User: The target is lysozyme from Pseudomonadota.

Target sequence: MNIPIETIRQALGLLPAKMAGCRAMTMIIAIGLQESGFLARRQYGNGPARGFWQFERDGGVKGVMEHPATTSYAAAICLQRGVPFQRSKVWAALETDDVLAVVFARLLLWSDPKPLPALTEQSAAWSLYARTWRPGKPHPEKWPECHANALSALA

Starting minibinder: SSPKEDKAAKKQLITYLNILKKFIKHKKFDLAQELVSYTIQLAKKKAPDDVKPTLVKVLKEIEAELKKPNPDVEKSAKKIDGLIKLLKQ

The predicted pose of the binder on its target:
Amino acid sequence: MNIPIETIRQALGLLPAKMAGCRAMTMIIAIGLQESGFLARRQYGNGPARGFWQFERDGGVKGVMEHPATTSYAAAICLQRGVPFQRSKVWAALETDDVLAVVFARLLLWSDPKPLPALTEQSAAWSLYARTWRPGKPHPEKWPECHANALSALA
Amino acid sequence: SSPKEDKAAKKQLITYLNILKKFIKHKKFDLAQELVSYTIQLAKKKAPDDVKPTLVKVLKEIEAELKKPNPDVEKSAKKIDGLIKLLKQ
């Protein structure tokens, strides 16, 4: 399992410092482990999810692009990455541009009004993930290991 | 607290102690400082009463060591190993 730590740091470096740090790193790694295991950016078949954080065009992509707290950051960084700020083009880009995918994952978390949980608040971290990603099949049994592995990856 | 709650708290503490040791051994001292602070708070809140005073005291010793310019990695790792053994009794 290859967690893309340096890609995640690079992506958070494109955002204001208040959006970075070890709490953001932990959430982004844990969600990537939960959603894809960092194994594939598109699952077998014609499913709607793209990239390691499994963004859907009319779900998380739409949300980040339209939310008042995130739309300007998303637009600026899409421009910086050479991606037109159009939902289908952004969604397609998230399959292969891991930097942009991390930015969108961080902005989706930013759209939630609660601050990021402390490193040891595993249940609060699950709750934040569940209400921002809104997974159809949540699989909460996977989360304790994903969260612990995220912390360990920062070593 | 109940025996079920104590077992869960001990498991969670052991998980964070193992991660803390990994941060210290890899000289990730900034991360270790943040994790030890949270582990102290977790211990105060949830550790079983019979081990809580020792656990908090030794974690604070590790926290103080991590604030030094050149923290003693092996001393801190040995203290963590002792805490894990305490929690597994």
């Amino acid at each position: 399992m290859n967690i893309p730590i340096e890609t995640i740091r690079q992506a958070l470096g494109l955002l204001p410092a208040k959006m970075a740090g070890c709490r953001a790193m932990t959430m982004i790694i844990a969600i990537g482990l939960q959603e894809s295991g960092f194994l594939a950016r598109r699952q077998y078949g014609n499913g709607p999810a793209r990239g390691f954080w499994q963004f859907e065009r009319d779900g998380g992509v739409k949300g980040v692009m339209e939310h008042p707290a995130t739309t300007s950051y998303a637009a600026a960084i899409c421009l910086q990455r050479g991606v037109p700020f159009q939902r289908s083009k952004v969604w397609a880009a998230l399959e292969t541009d891991d930097v942009l995918a991390v930015v969108f994952a961080r902005l989706l978390l930013w759209s939630d009004p609660k601050p990021l949980p402390a490193l040891t608040e595993q249940s609060a971290a699950w709750s934040l993930y569940a209400r921002t990603w809104r997974p159809g099949k949540p699989h909460p049994e996977k989360w304790p290991e994903c969260h612990a592995n995220a912390l360990s990856a920062l070593a | 607290s109940s025996p079920k709650e104590d077992k869960a708290a001990k498991k969670q503490l052991i998980t964070y102690l193992n991660i803390l040791k990994k941060f210290i051994k890899h000289k990730k001292f900034d991360l270790a400082q943040e994790l030890v602070s949270y582990t102290i708070q977790l211990a105060k809140k949830k550790a079983p009463d019979d081990v809580k005073p020792t656990l908090v005291k030794v974690l604070k010793e590790i926290e103080a060591e991590l604030k030094k310019p050149n923290p003693d990695v092996e001393k801190s790792a040995k203290k963590i190993d002792g805490l894990i053994k305490l929690l597994k009794q």

Reply: Every structure and change in binding here is a prediction, not a measurement.

User: Characterise the binding outcome of Tyr38 to Met in the binder.

Reply: Binding is predicted to be impaired. Tyr38, in helix 2, rests against the target's Thr120, whereas the methionine mutant has no reliable docked position. A flexible, nonpolar chain may be a poor substitute here. The starting design remains the baseline.

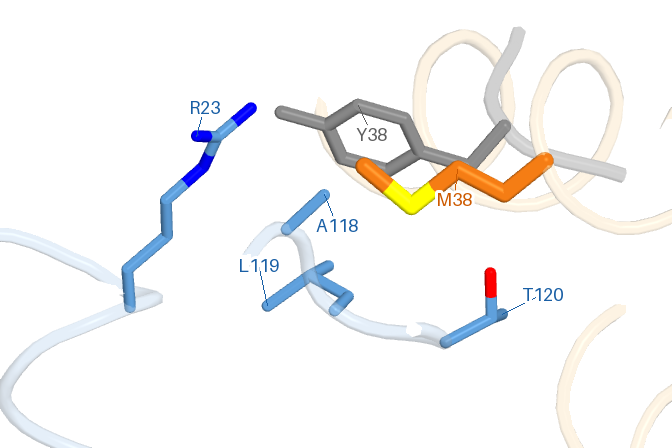
Tyr38 to Met, old side chain gray and new orange, with target Arg23, Ala118, Leu119 and Thr120 in blue. These views use one predicted model apiece and draw its polar contacts as dashes; the text follows the consensus of the predictions, so the two can differ.

User: Give a verdict on Tyr16 to Gln: tighter, looser or the same?

Reply: Looser, by prediction. Tyr16, in helix 1, only grazes the target's Thr120, Gln122 and Leu151, yet with glutamine the binder's placement becomes uncertain. Such light contacts do not readily explain the loss.

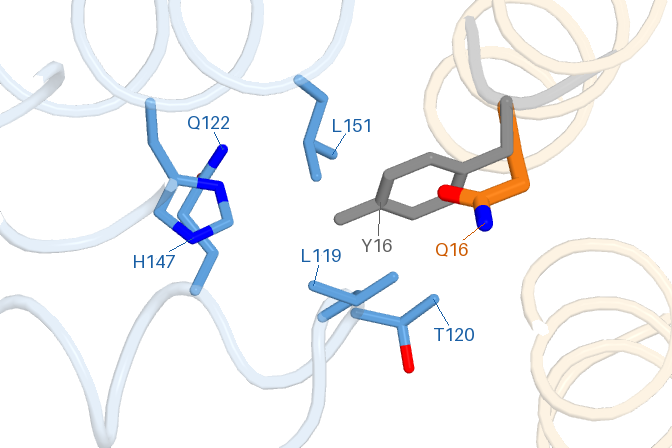
Tyr16 to Gln, overlaid on the earlier pose, near target Thr120, Gln122 and Leu151.

User: Does Tyr16 to Lys weaken or strengthen the grip?

Reply: It weakens the predicted grip. A flexible, positive chain replaces the ring beside the target's Leu151, and again no dependable pose emerges. The ring may matter more than its light contacts suggest, and Tyr16 stays.

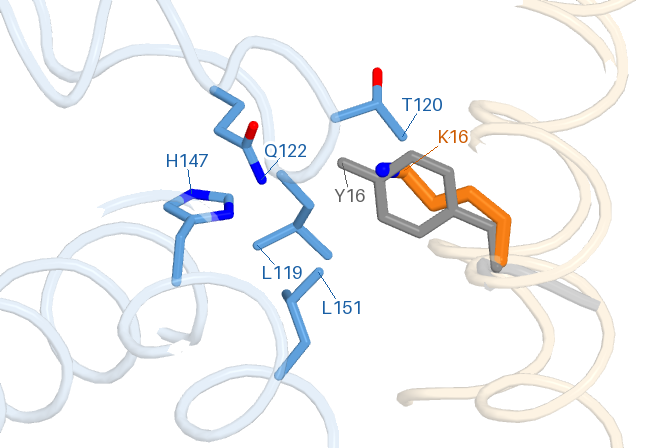
Tyr16 to Lys, overlaid on the earlier pose, near target Thr120, Gln122 and Leu151.

User: What is the binding outcome of Phe23 to Tyr?

Reply: Predicted binding improves greatly. Phe23, in helix 1, lies against the target's Leu154 and Ala155. Tyrosine keeps both contacts, adds packing against Leu151 and hydrogen-bonds to that residue's backbone. The added hydroxyl probably anchors a ring that already fits. This mutant becomes the baseline.

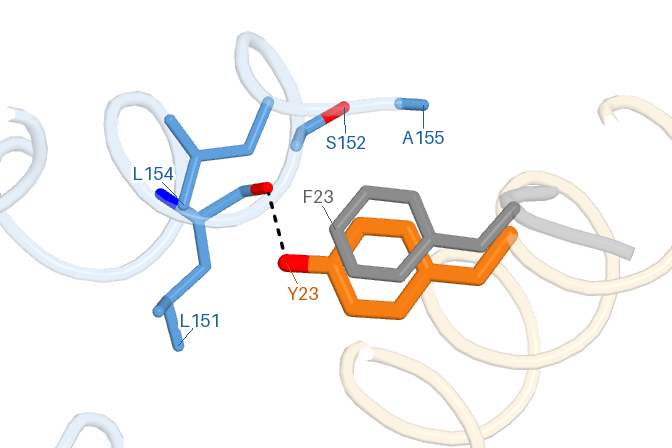
Phe23 to Tyr, with target Leu151, Leu154 and Ala155.

User: Is Tyr23 to Val tighter, looser or the same?

Reply: Much looser, as modelled, and the binder cannot be placed with confidence. Valine lacks the hydroxyl that bonds to the target's Leu151 backbone and is probably too short to cover Leu154 and Ala155.

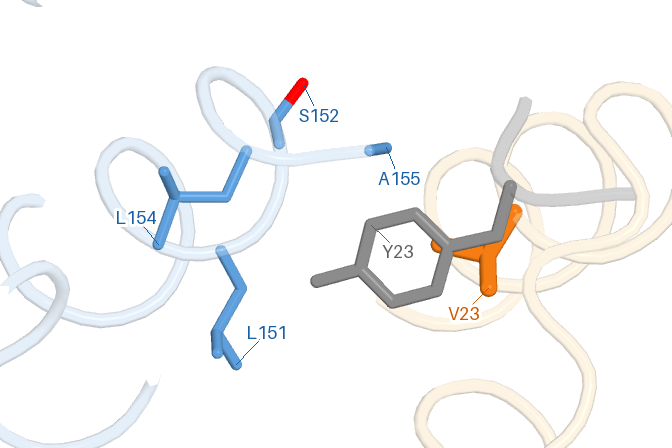
Tyr23 to Val, with target Leu151, Leu154 and Ala155.

User: Does His26 to Lys strengthen or weaken the hold?

Reply: Neither, the predicted hold is essentially unchanged. Either residue reaches the target's Ala155 from helix 1. Elsewhere, binder Glu34 gains a salt bridge with target Arg23, while binder Lys28 loses its hydrogen bond to the target's Leu154 backbone. These shifts may cancel, and His26 is retained.

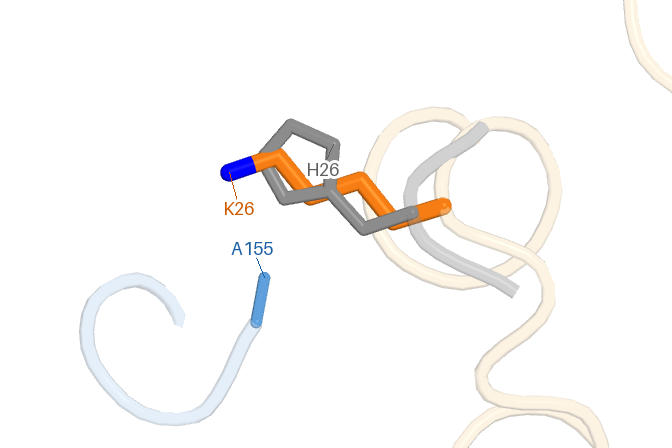
His26 to Lys, beside target Ala155.

User: Characterise the effect of Ile19 to Thr.

Reply: Computed binding is severely impaired. Ile19, in helix 1, sits against the target's Ala148, Leu151 and Ser152, and threonine loses the Ala148 contact. A smaller, more polar side chain likely covers this mostly nonpolar helix face less well.

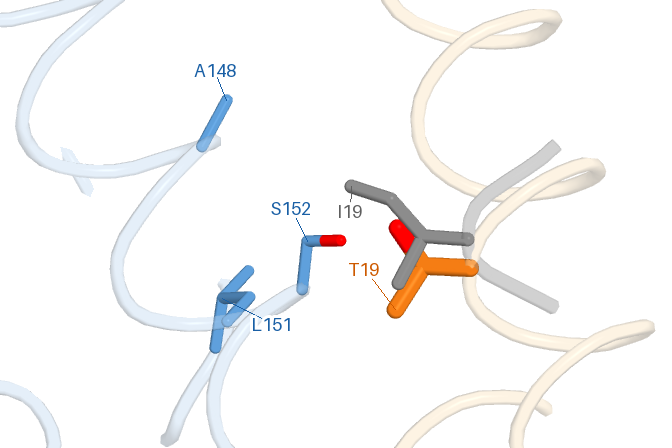
Ile19 to Thr, with target Ala148, Leu151 and Ser152.

User: What is the verdict on Tyr16 to Asn?

Reply: Far looser, by prediction. In this baseline, Tyr16 hydrogen-bonds to the target's Gln122. Asparagine merely brushes Thr120, and binder Lys28 also loses its bond to the target's Leu154 backbone. Asparagine can form hydrogen bonds, but apparently lacks the reach needed here.

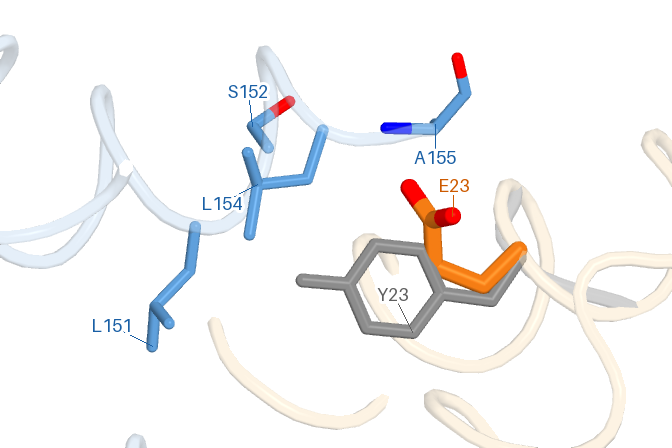
Tyr23 to Glu, overlaid on the earlier pose, with target Leu151, Leu154 and Ala155.

User: Does Tyr23 to Glu weaken or strengthen the grip?

Reply: It sharply weakens the predicted grip. Tyrosine's packing and backbone hydrogen bond give way to an uncertain pose. A negative charge probably suits the target's Leu151 and Leu154 poorly, and a carboxylate cannot donate a hydrogen bond as the hydroxyl can.

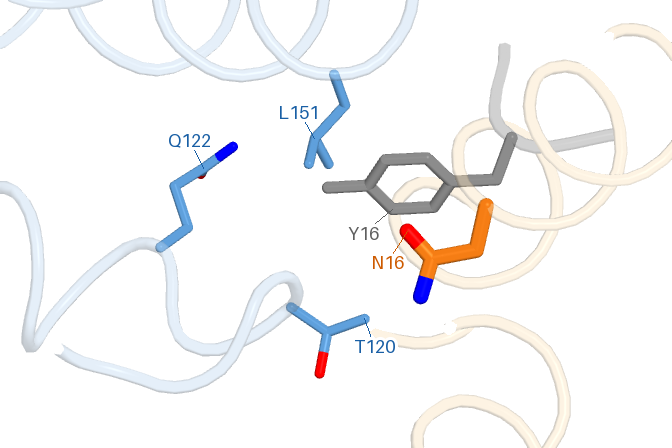
Tyr16 to Asn, with target Thr120, Gln122 and Leu151.

User: How does binding fare with Leu31 to Arg?

Reply: It is predicted to be greatly impaired. Leu31, in helix 2, contacts the target's Cys22 and Leu154. Arginine keeps Cys22 but trades Leu154 for Leu119, while binder Glu34 loses its packing and hydrogen bond with Leu119. The long, charged chain seems to disrupt a nonpolar contact and displace its neighbour.

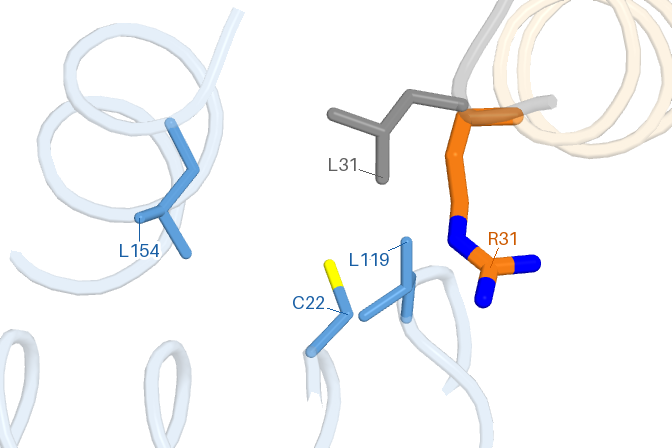
Leu31 to Arg, with target Cys22, Leu119 and Leu154.

User: Give a verdict on Tyr38 to Asp.

Reply: Much tighter, as modelled. Tyrosine only leans on the target's Thr120. Aspartate forms a salt bridge with Arg23, packs against Ala118 and Thr120, and hydrogen-bonds to the Leu119 backbone, while its own backbone bonds to Thr120. Binder Tyr16 now packs against target Thr120 and Leu151 and bonds to the Thr120 backbone. In exchange, binder Ile19 leaves target Ala148, and binder Lys28 and Glu34 lose bonds to the target's Leu154 and Leu119 backbones. A short polar residue probably lets helix 2 settle closer to the target loop. This mutant becomes the baseline.

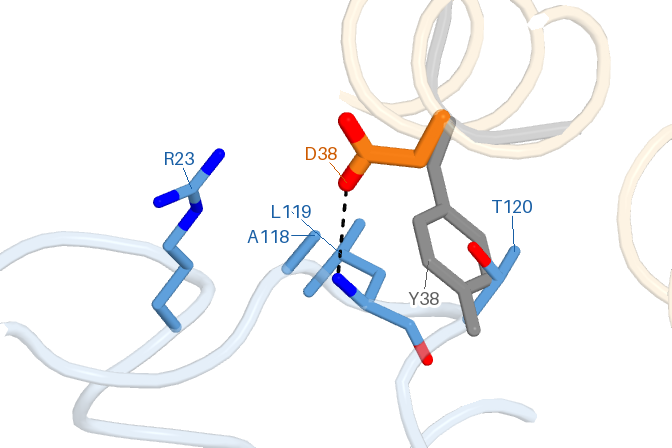
Tyr38 to Asp, the old binder overlaid on the new pose, with target Arg23, Ala118, Leu119 and Thr120.

User: Does Lys22 to Pro weaken or strengthen the hold?

Reply: Neither, the computed hold is about the same. Lys22, in helix 1, hydrogen-bonds to the target's Ser152 and contacts Ala155, while proline only skims Ala155. Those contacts seem dispensable, though proline generally strains a helix. Lys22 stays.

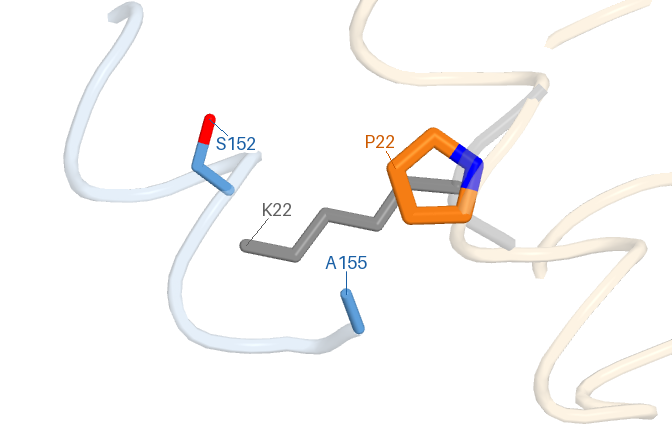
Lys22 to Pro, with target Ser152 and Ala155.

User: Characterise the outcome of Leu35 to Tyr.

Reply: Predicted binding is impaired. Leu35, in helix 2, meets the target's Leu119, and tyrosine also reaches Thr120 and Leu151. Binder Lys22 gains a bond to the target's Ser152 backbone, but binder Tyr16 loses its bond to the Thr120 backbone. The larger ring may crowd Tyr16.

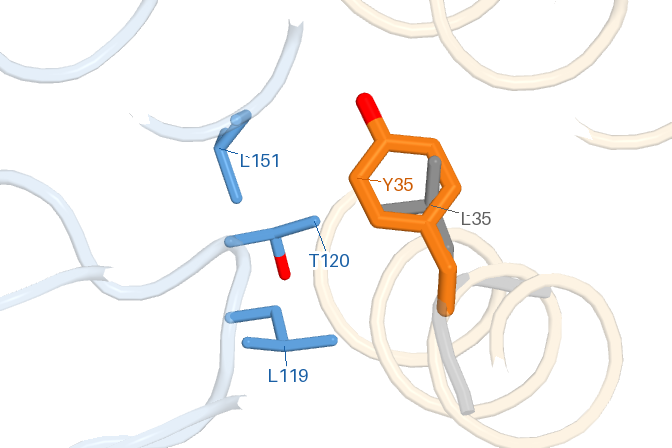
Leu35 to Tyr, with target Leu119, Thr120 and Leu151.

User: Is Leu31 to Val tighter, looser or the same?

Reply: About the same, by prediction. Valine preserves the contacts with the target's Cys22 and Leu154, although binder Lys22 loses its bond to target Ser152. A smaller nonpolar residue seems sufficient, but the replacement is not carried forward.

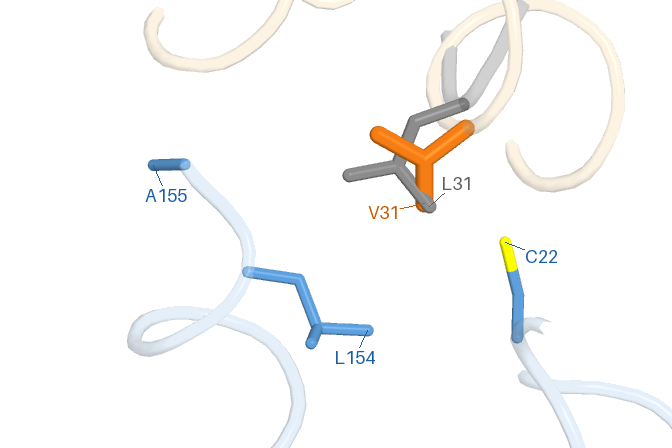
Leu31 to Val, with target Cys22, Leu154 and Ala155.

User: Does Thr39 to Ser strengthen or weaken the grip?

Reply: Neither, the modelled grip is essentially unchanged. Both residues hardly reach the target's Thr120 from helix 2, so threonine's methyl group probably contributes little. The baseline keeps Thr39.

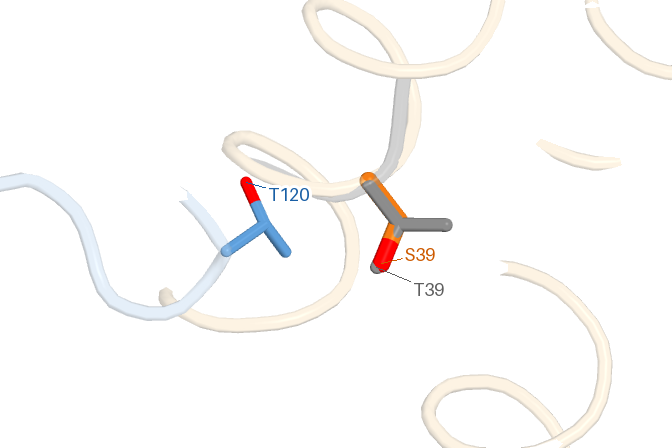
Thr39 to Ser, beside target Thr120.

User: What is the binding outcome of Asp38 to Ser?

Reply: Predicted binding is about unchanged. Serine gives up the salt bridge with the target's Arg23 and the Ala118 contact, but hydrogen-bonds to the Leu119 and Thr120 backbones and the Thr120 side chain. Binder Lys28 trades packing against target Ala155 for a bond to the Leu154 backbone. This suggests that small size and bonding to the loop matter more than charge. Asp38 stays.

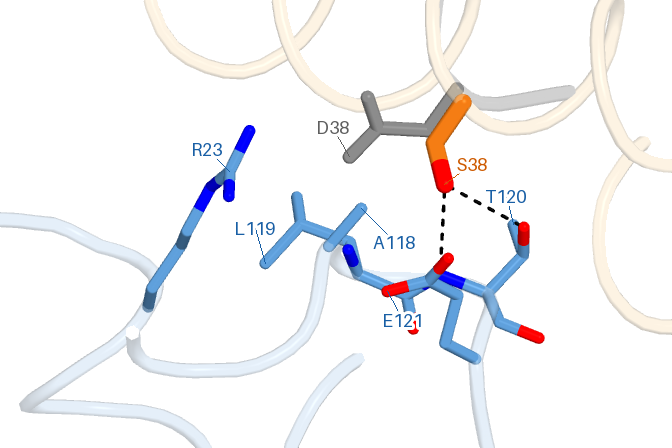
Asp38 to Ser, with target Arg23, Ala118, Leu119 and Thr120.

User: Give a verdict on Leu35 to Ile.

Reply: Looser, as computed. Both residues contact the target's Leu119, and binder Lys22 even gains a bond to the target's Ser152 backbone, so the contacts do not explain the loss. Leu35 stays.

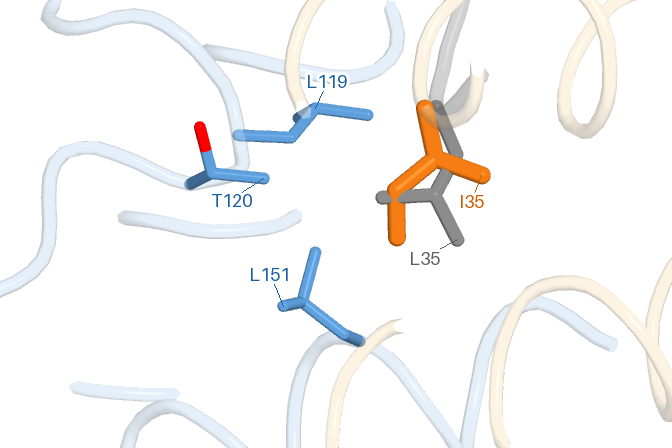
Leu35 to Ile, with target Leu119, Thr120 and Leu151.

User: Which design is best overall?

Reply: The one carrying Phe23 to Tyr and Tyr38 to Asp. It is predicted to bind far better than the start, with a confidently modelled interface.

Final sequence: SSPKEDKAAKKQLITYLNILKKYIKHKKFDLAQELVSDTIQLAKKKAPDDVKPTLVKVLKEIEAELKKPNPDVEKSAKKIDGLIKLLKQ

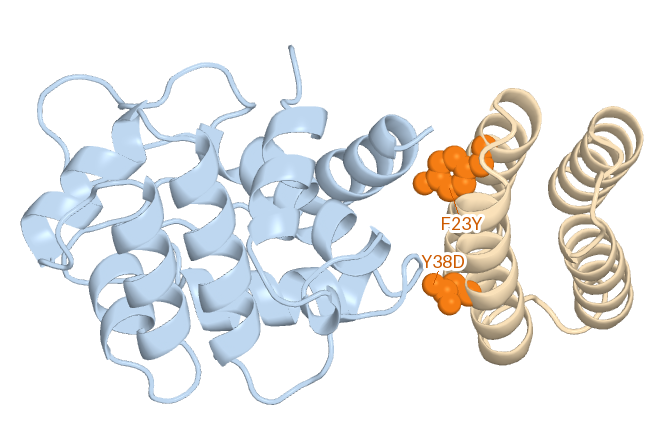
The final complex, target pale blue and binder pale orange, with binder Tyr23 and Asp38 as orange spheres.

User: What does this target want from a binder?

Reply: The predictions favor two anchors. One is tyrosine at binder position 23, covering the target's Leu151, Leu154 and Ala155 while bonding to its backbone. The other is a short hydrogen-bonding residue at position 38, aspartate or serine, against the target loop at Leu119 and Thr120. Around these, they favor the binder's Tyr16, Ile19 and Leu35, with leucine or valine at 31. Positions 22, 26 and 39 tolerate the replacements tried.

They argue against losing the ring at 16 or 23, a smaller polar residue at 19, a long charged one at 31, tyrosine or isoleucine at 35, and tyrosine or methionine at 38.